The target is a helix-turn-helix domain-containing protein from Staphylococcaceae.

Target sequence: MSKTLNVVPSRTNTVISDEQVVKIEPIFARPNQLAKIYAISPSTISNYIKEIEASNDFSYLVKRPSPSIVIVEIKGFKDFLTDRQKKNFRKINKQ

Starting minibinder sequence: SSELEEILVDYAKMLKEKGLEDEFKREVTKQGKENGFSDKLIDSLIKIVEKAFNGLPAKEVEEELKKIGFPEFALFFLLVKASQLLNAANQ

Structure prediction before any mutation:
């Protein structure tokens, strides 16, 4: 079956009419939800979170509201992935 | 086309130059199945990858990705897998 961006439970949209549908997209996701969204292994996601937390530019993306809970800002995670691919490409091309 | 599709096309060229075409396709299939991709989606991704190996330009790769209904996720899925395989081969 197809994957969708809404595998994370979200607030139910209140529907009055199609023109009035307010879509509430999740802002944060757990690491296992990110793995499902992007089809990237959980171990790779864990390594990316470590990189994010060590980064000056992206460390704000990861929140730890309790010792057992990690959540990541979804929009910013996409920006991190983009930046990571650009850096990797530049590194490979320097050789 | 976006900068990311151009990177994907260049990764495909590098994979082909290193003789890693079949290994990349196997990894896409394996990881697609592990993440619940339908066989039809996996086949579509493989066809796009084969076209990229054969020189399809980034703009046309972008158009092919749009046809499968999840172009942004498919793009990142392929980019991550290609970069991981290329980085392992460079060690």
């Amino acid at each position: 079956m197809s994957k969708t961006l809404n595998v994370v439970p979200s607030r139910t949209n209140t529907v009055i009419s199609d023109e009035q549908v307010v879509k509430i997209e999740p802002i944060f996701a757990r690491p296992n939800q990110l793995a499902k969204i992007y089809a990237i292994s959980p171990s790779t996601i864990s390594n990316y979170i470590k990189e994010i937390e060590a980064s000056n530019d992206f460390s704000y993306l990861v929140k730890r509201p309790s010792p057992s809970i990690v959540i990541v800002e979804i929009k910013g995670f996409k920006d991190f992935l983009t930046d990571r691919q650009k850096k990797n490409f530049r590194k490979i091309n320097k050789q | 086309s976006s900068e990311l599709e151009e990177i994907l096309v260049d990764y495909a060229k590098m994979l082909k130059e290193k003789g890693l075409e079949d290994e990349f396709k196997r990894e896409v299939t394996k990881q697609g199945k592990e993440n619940g991709f339908s066989d039809k989606l996996i086949d579509s991704l493989i066809k796009i990858v084969e076209k990229a190996f054969n020189g399809l330009p980034a703009k046309e790769v972008e158009e092919e990705l749009k046809k499968i209904g999840f172009p942004e996720f498919a793009l990142f899925f392929l980019l991550v897998k290609a970069s991981q395989l290329l980085n392992a081969a460079n060690q």

Every structure and every effect on binding described here is a computed prediction, not a measurement.

## Design 1

Q: Is the binder with I7→V and F73→Y predicted to bind more tightly or more loosely than the starting design?

A: More loosely, so the start remains the incumbent, the best design so far. Binder I7 rests against target K86 and F89, and binder F73 against target I37 and Y38. The variant cannot be placed reliably, and either replacement could be responsible.

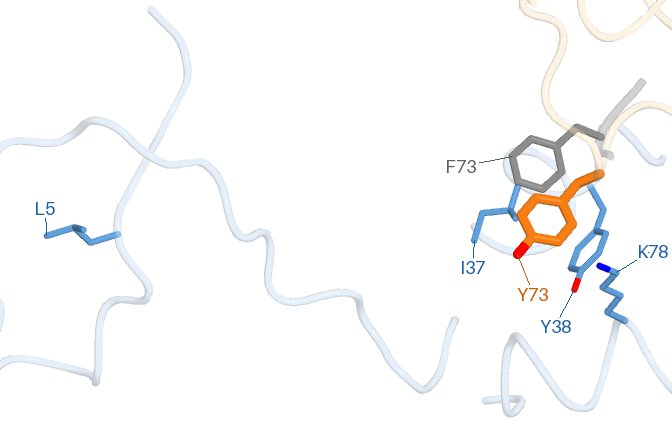
F73→Y near target L5, I37, Y38 and K78, with the old side chain gray, the new one orange and target residues blue. Each close-up shows one of several predicted models, with close polar atoms joined by dashes; a bond that most other predictions lack is treated as absent in the text.

## Design 2

Q: True or false: N35→Q with N90→W changes predicted binding very little.

A: False; predicted binding deteriorates, and the incumbent stays. Binder N35 lies against target A39, while binder N90 grazes target I92 and Q95. The larger side chains may fit poorly, but the modelled complex is too uncertain to tell.

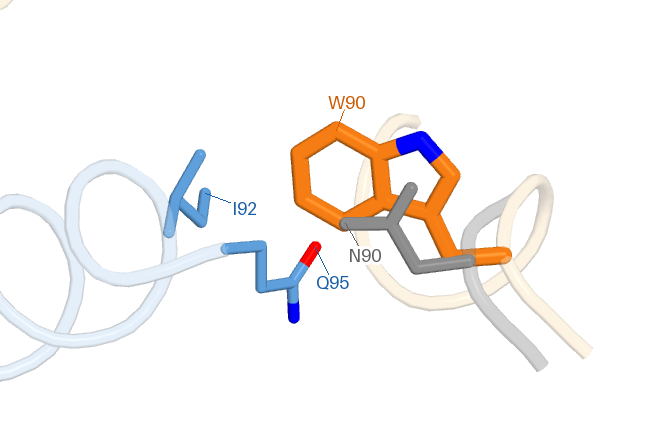
N90→W overlaid on the incumbent's pose, near target I92 and Q95.

## Design 3

Q: Is complex formation predicted to be favoured or disfavoured by F37→Y?

A: Strongly favoured, and this becomes the incumbent. This binder loop residue meets target A39 with either ring. Tyrosine keeps the aromatic surface and adds a hydroxyl, but the contacts do not explain so large a gain.

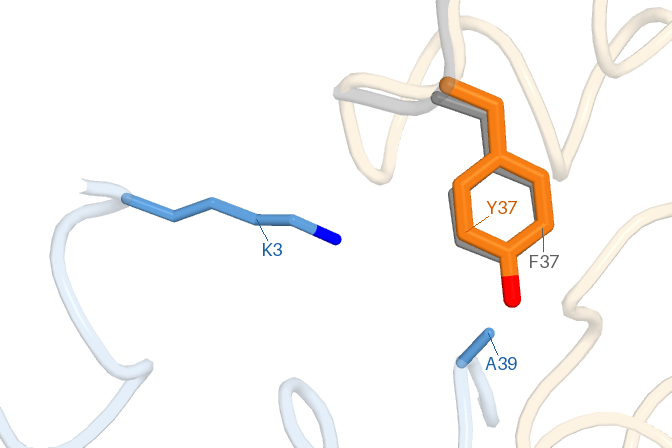
F37→Y with target K3 and A39.

## Design 4

Q: Are E5→I and G32→F expected to give the target a stronger partner?

A: No, a roughly equivalent one, so neither is kept. Binder position 5 has no lasting target contact either way. In helix 2, the new F32 and its neighbour Q31 reach target A39. Meanwhile, binder Y11 trades hydrogen bonds to target Q85 and N88 for one to the backbone of target F89, so gains and losses may cancel.

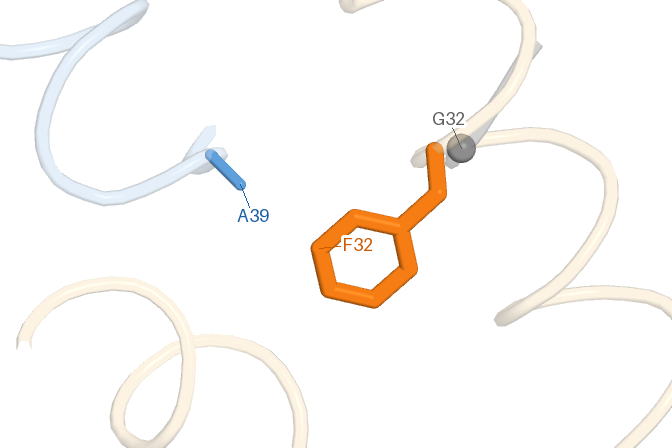
G32→F beside target A39.

## Design 5

Q: How does predicted affinity respond to G32→F alone?

A: It falls, and the incumbent stands. Binder F32 again meets target A39, and binder Y11 again loses its bonds to target Q85 and N88, which may outweigh the added contact. Comparison with design 4 suggests that E5→I offsets the cost without steadily touching the target.

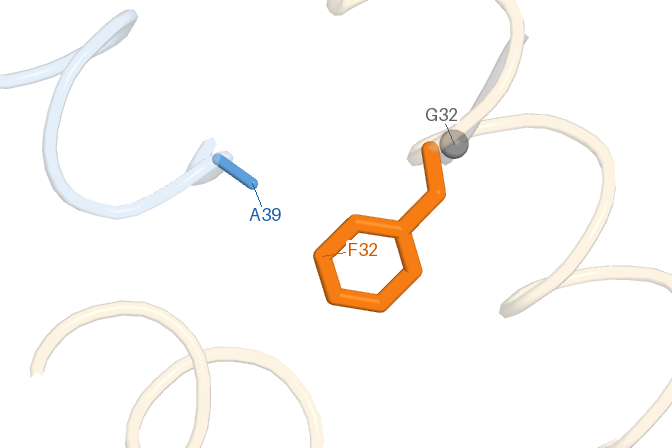
G32→F as a single replacement, with target A39.

## Design 6

Q: Does F73→G make the modelled binding tighter or looser?

A: Looser, so F73 stays. Its ring on binder helix 5 covers target I37 and Y38, which glycine hardly reaches. Hydrogen bonds from binder Y11 to target N88 and binder S83 to target Q85 also disappear. This nonpolar patch probably needs some side chain against it.

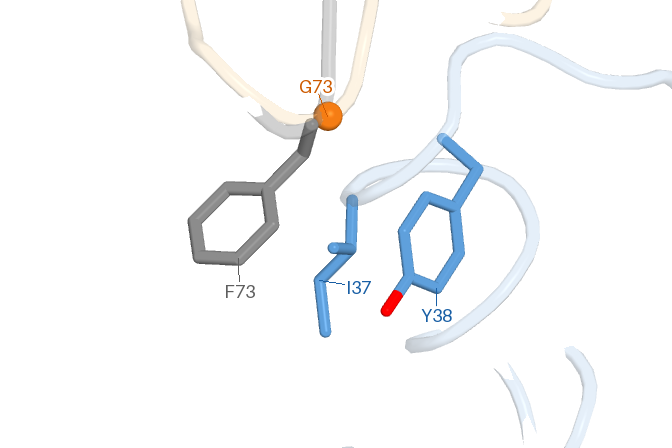
F73→G facing target I37 and Y38.

## Design 7

Q: True or false: E21→S leaves predicted binding much as it is.

A: False; predicted binding deteriorates sharply, and E21 is retained. This binder helix 2 residue has no persistent target contact, yet the variant has no dependable placement. Serine might destabilise the helix, but the contacts offer no explanation.

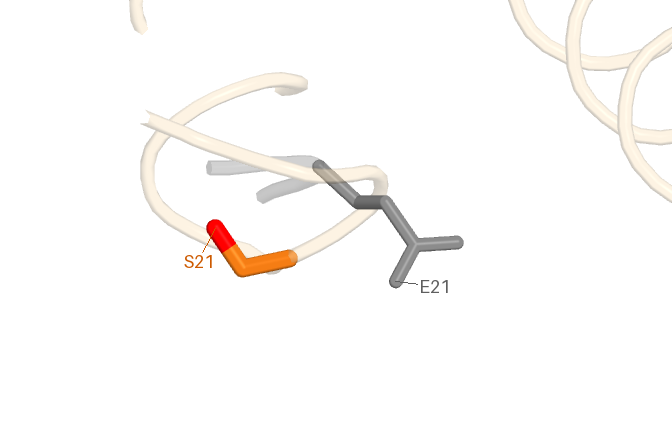
E21→S overlaid on the incumbent's pose, with no target residue close enough to draw.

## Design 8

Q: Do E5→I and D10→E favour or disfavour the predicted complex?

A: They favour it, and both join the incumbent. In binder helix 1, position 10 leans on target F89 before and after, keeping its charge on a longer side chain. Position 5 still makes no steady contact. Designs 4 and 5 hint that I5 helps, but this pair does not separate the contributions.

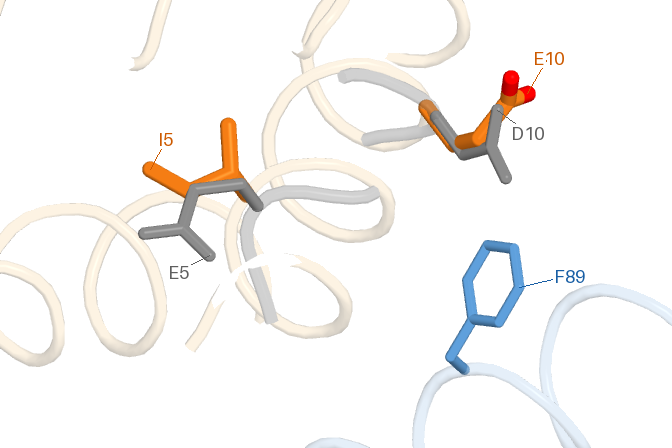
D10→E and E5→I, with target F89.

## Design 9

Q: Is a binder carrying Y11→R and Y37→W predicted to be a stronger partner?

A: No, a far weaker one, and it is dropped. Binder Y11 hydrogen-bonds to target Q85 and N88 and lies against target F89, a combination arginine may not reproduce. Binder Y37 only brushes target A39 in the incumbent. Without a trustworthy arrangement for the variant, the cause stays open.

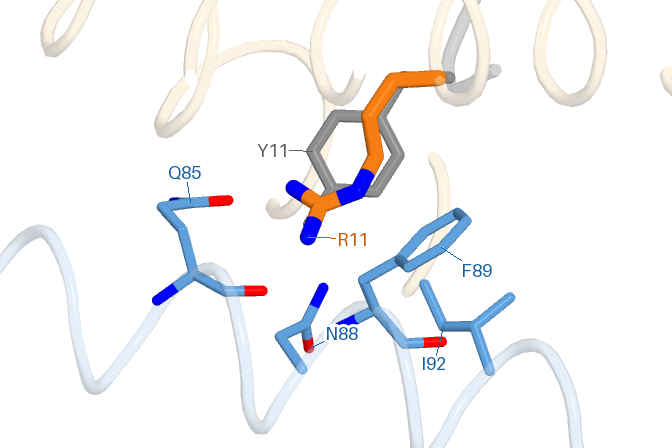
Y11→R overlaid on the incumbent's pose, among target Q85, N88, F89 and I92.

## Design 10

Q: What happens to predicted affinity with F77→Y and N87→S?

A: It falls steeply, so neither helix 5 replacement is kept. Binder position 77 still touches target A39. Binder N87 hydrogen-bonds to target N88, whereas the shorter serine merely skims target I92. Binder Y11 also loses its bonds to target Q85 and N88, so a weakened polar network is a plausible cause.

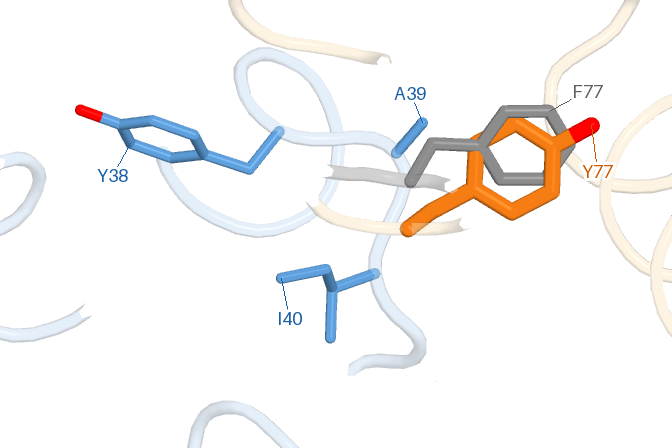
F77→Y beside target Y38, A39 and I40.

## Design 11

Q: With Y11→I and E23→Q, is binding expected to be tighter or looser?

A: Much looser; the incumbent holds. Binder I11 keeps the contact with target F89 but has no hydroxyl to offer target Q85 and N88. Binder position 23 makes no regular target contact either way, so the tyrosine's loss is the likelier cause, though it is not isolated.

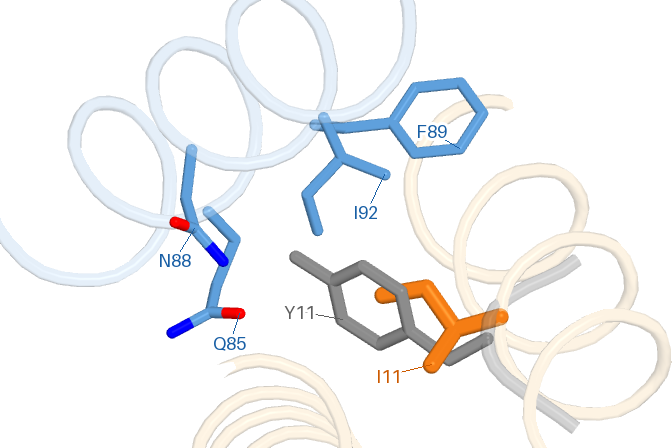
Y11→I with target Q85, N88, F89 and I92.

## Design 12

Q: True or false: F77→L with L79→F makes little difference to computed binding.

A: False; computed binding weakens, and both are set aside. Binder positions 77 and 79 still meet target A39 and Q85, respectively. However, hydrogen bonds from binder Y11 to target Q85 and binder Q84 to target T44 vanish, perhaps because the reshaped helix 5 surface sits differently.

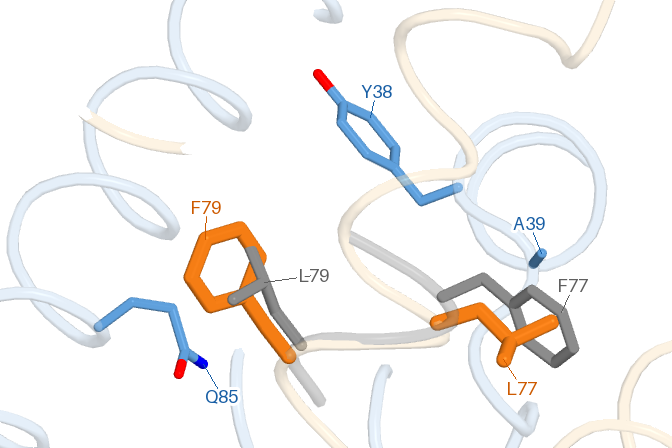
F77→L and L79→F with target Y38, A39 and Q85.

## Design 13

Q: Is modelled complex formation favoured or disfavoured by Y11→S and N90→Y?

A: Disfavoured, leaving the incumbent unchanged. Binder S11 scarcely reaches target F89 and lacks the bonds to target Q85 and N88, suggesting that a hydroxyl here needs tyrosine's reach. Binder position 90 exchanges a hydrogen bond to target Q95 for contact with target I92, which may also matter.

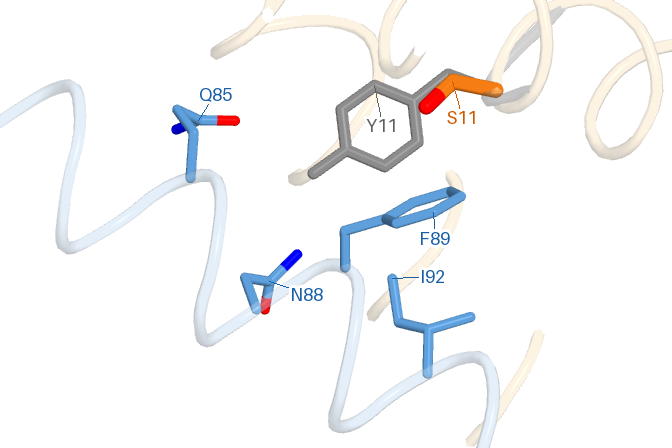
Y11→S with target Q85, N88, F89 and I92.

## Design 14

Q: Are F73→A and F77→G predicted to make a stronger partner than the incumbent?

A: Yes, a far stronger one, and both are carried forward. Binder A73 still nestles against target I37 and Y38. Binder position 77 gives up its ring's contact with target A39 and gains a backbone-to-backbone hydrogen bond with target Y38. Removing two bulky rings probably lets helix 5 approach more closely, though neither replacement can be credited alone.

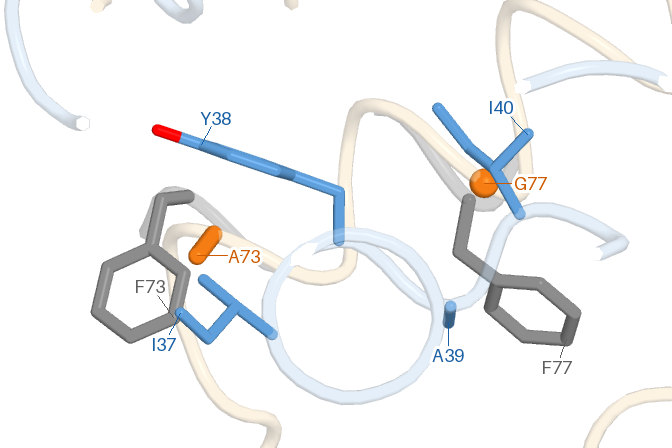
F73→A and F77→G with target I37, Y38, A39 and I40.

## Design 15

Q: How do L79→F and L86→K affect predicted affinity?

A: It drops greatly, so both leucines stay. Binder positions 79 and 86 remain against target Q85 and I92, respectively, but binder Y11 loses its bonds to target Q85 and N88. The ring may crowd that network, and charged lysine may suit the target's nonpolar I92 less well than leucine does.

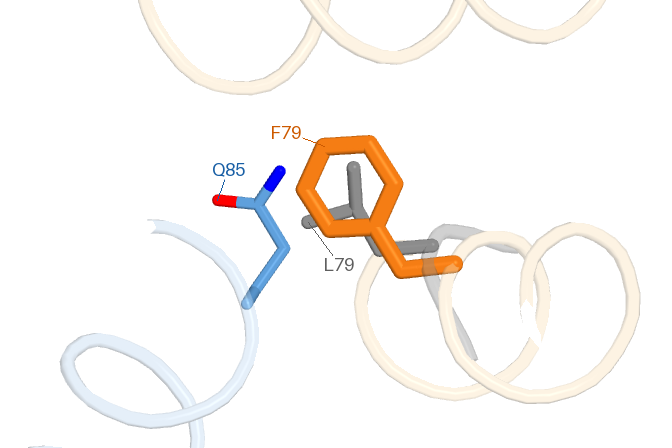
L79→F next to target Q85.

## Design 16

Q: Do A74→L and G77→Y tighten or loosen predicted binding?

A: They loosen it greatly and are rejected. Binder position 74 makes only glancing contact either way. Binder Y77 touches target A39, but the backbone bond to target Y38 is gone, as are binder Y11's bonds to target Q85 and N88. Added bulk plausibly holds helix 5 away.

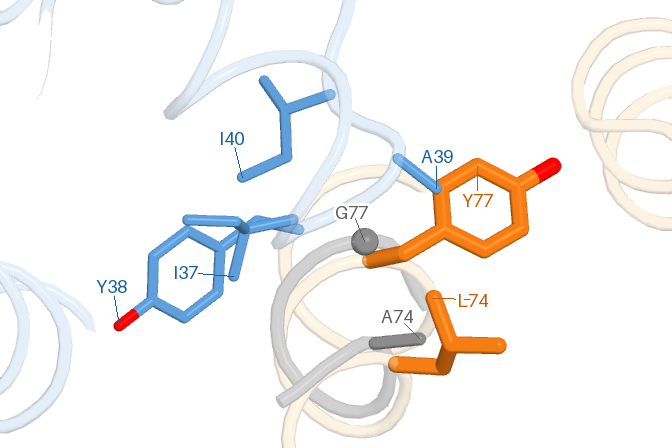
G77→Y and A74→L with target I37, Y38, A39 and I40.

## Design 17

Q: True or false: A73→S hardly alters predicted binding.

A: False; predicted binding deteriorates severely, and A73 stays. Its methyl group sits against target I37 and Y38. The serine variant finds no convincing position on the target, possibly because a hydroxyl is costly to bury against this nonpolar patch.

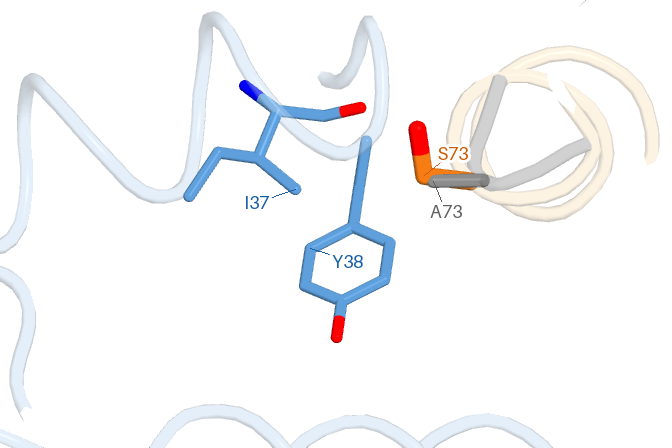
A73→S overlaid on the incumbent's pose, beside target I37 and Y38.

## Design 18

Q: Are E10→N and L79→F expected to favour or disfavour complex formation?

A: They strongly disfavour it in the prediction, and neither is kept. Binder E10 contacts target F89 and binder L79 contacts target Q85, but the variant's contacts cannot be assigned reliably. Every design containing L79→F fares worse, which casts suspicion on it, although it never appears alone.

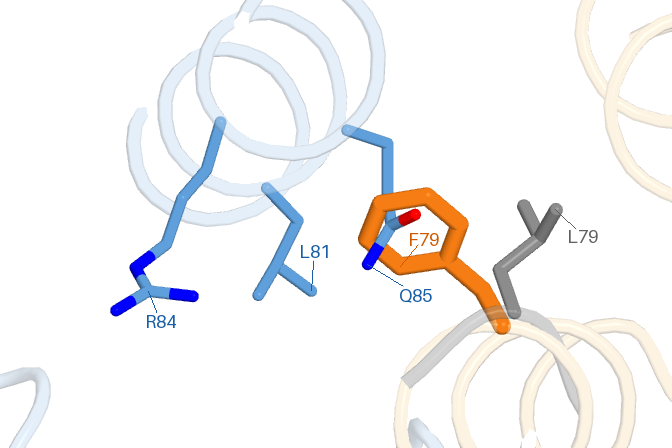
L79→F overlaid on the incumbent's pose, near target L81, R84 and Q85.

## What the predictions favour

Design 14 is the best overall and is predicted to bind far better than the start. It carries E5→I, D10→E, F37→Y, F73→A and F77→G.

Final sequence: SSELIEILVEYAKMLKEKGLEDEFKREVTKQGKENGYSDKLIDSLIKIVEKAFNGLPAKEVEEELKKIGFPEAALFGLLVKASQLLNAANQ

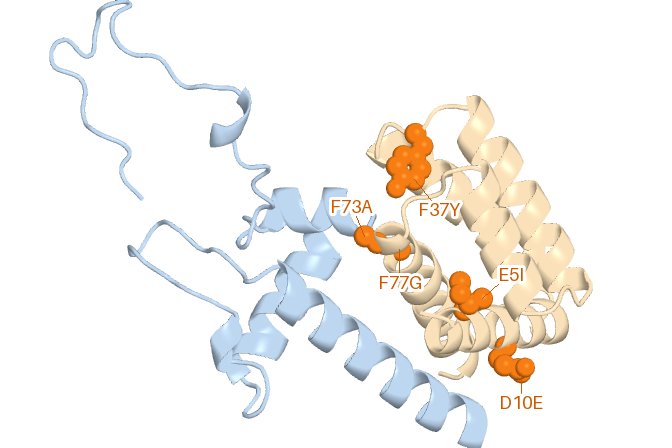
The whole final complex, with the target pale blue, the binder pale orange and side chains that differ from the start as orange spheres.

Opposite target I37 and Y38, the predictions favour small residues on binder helix 5: nonpolar alanine at 73, paired with glycine at 77 for a backbone hydrogen bond. Larger hydrophobic contacts come from binder F76, against target Y38, K78, L81 and T82, and binder V80, against target I40 and Y48, though neither position is varied.

Around target Q85, N88 and F89, they favour binder Y11, which supplies both a ring and a far-reaching hydroxyl. Binder S83 and N87 add hydrogen bonds there, flanked by leucines at 79 and 86, and binder E3 forms a salt bridge with target K86. Tyrosine is preferred to phenylalanine at binder position 37, I5 with E10 helps, and E21 is worth keeping, all for reasons the contacts leave unclear.

As single replacements in the binder, the predictions disfavour glycine or serine at 73, phenylalanine at 32 and serine at 21. Paired replacements also argue, less directly, against losing Y11, enlarging L79 or restoring bulk at 77.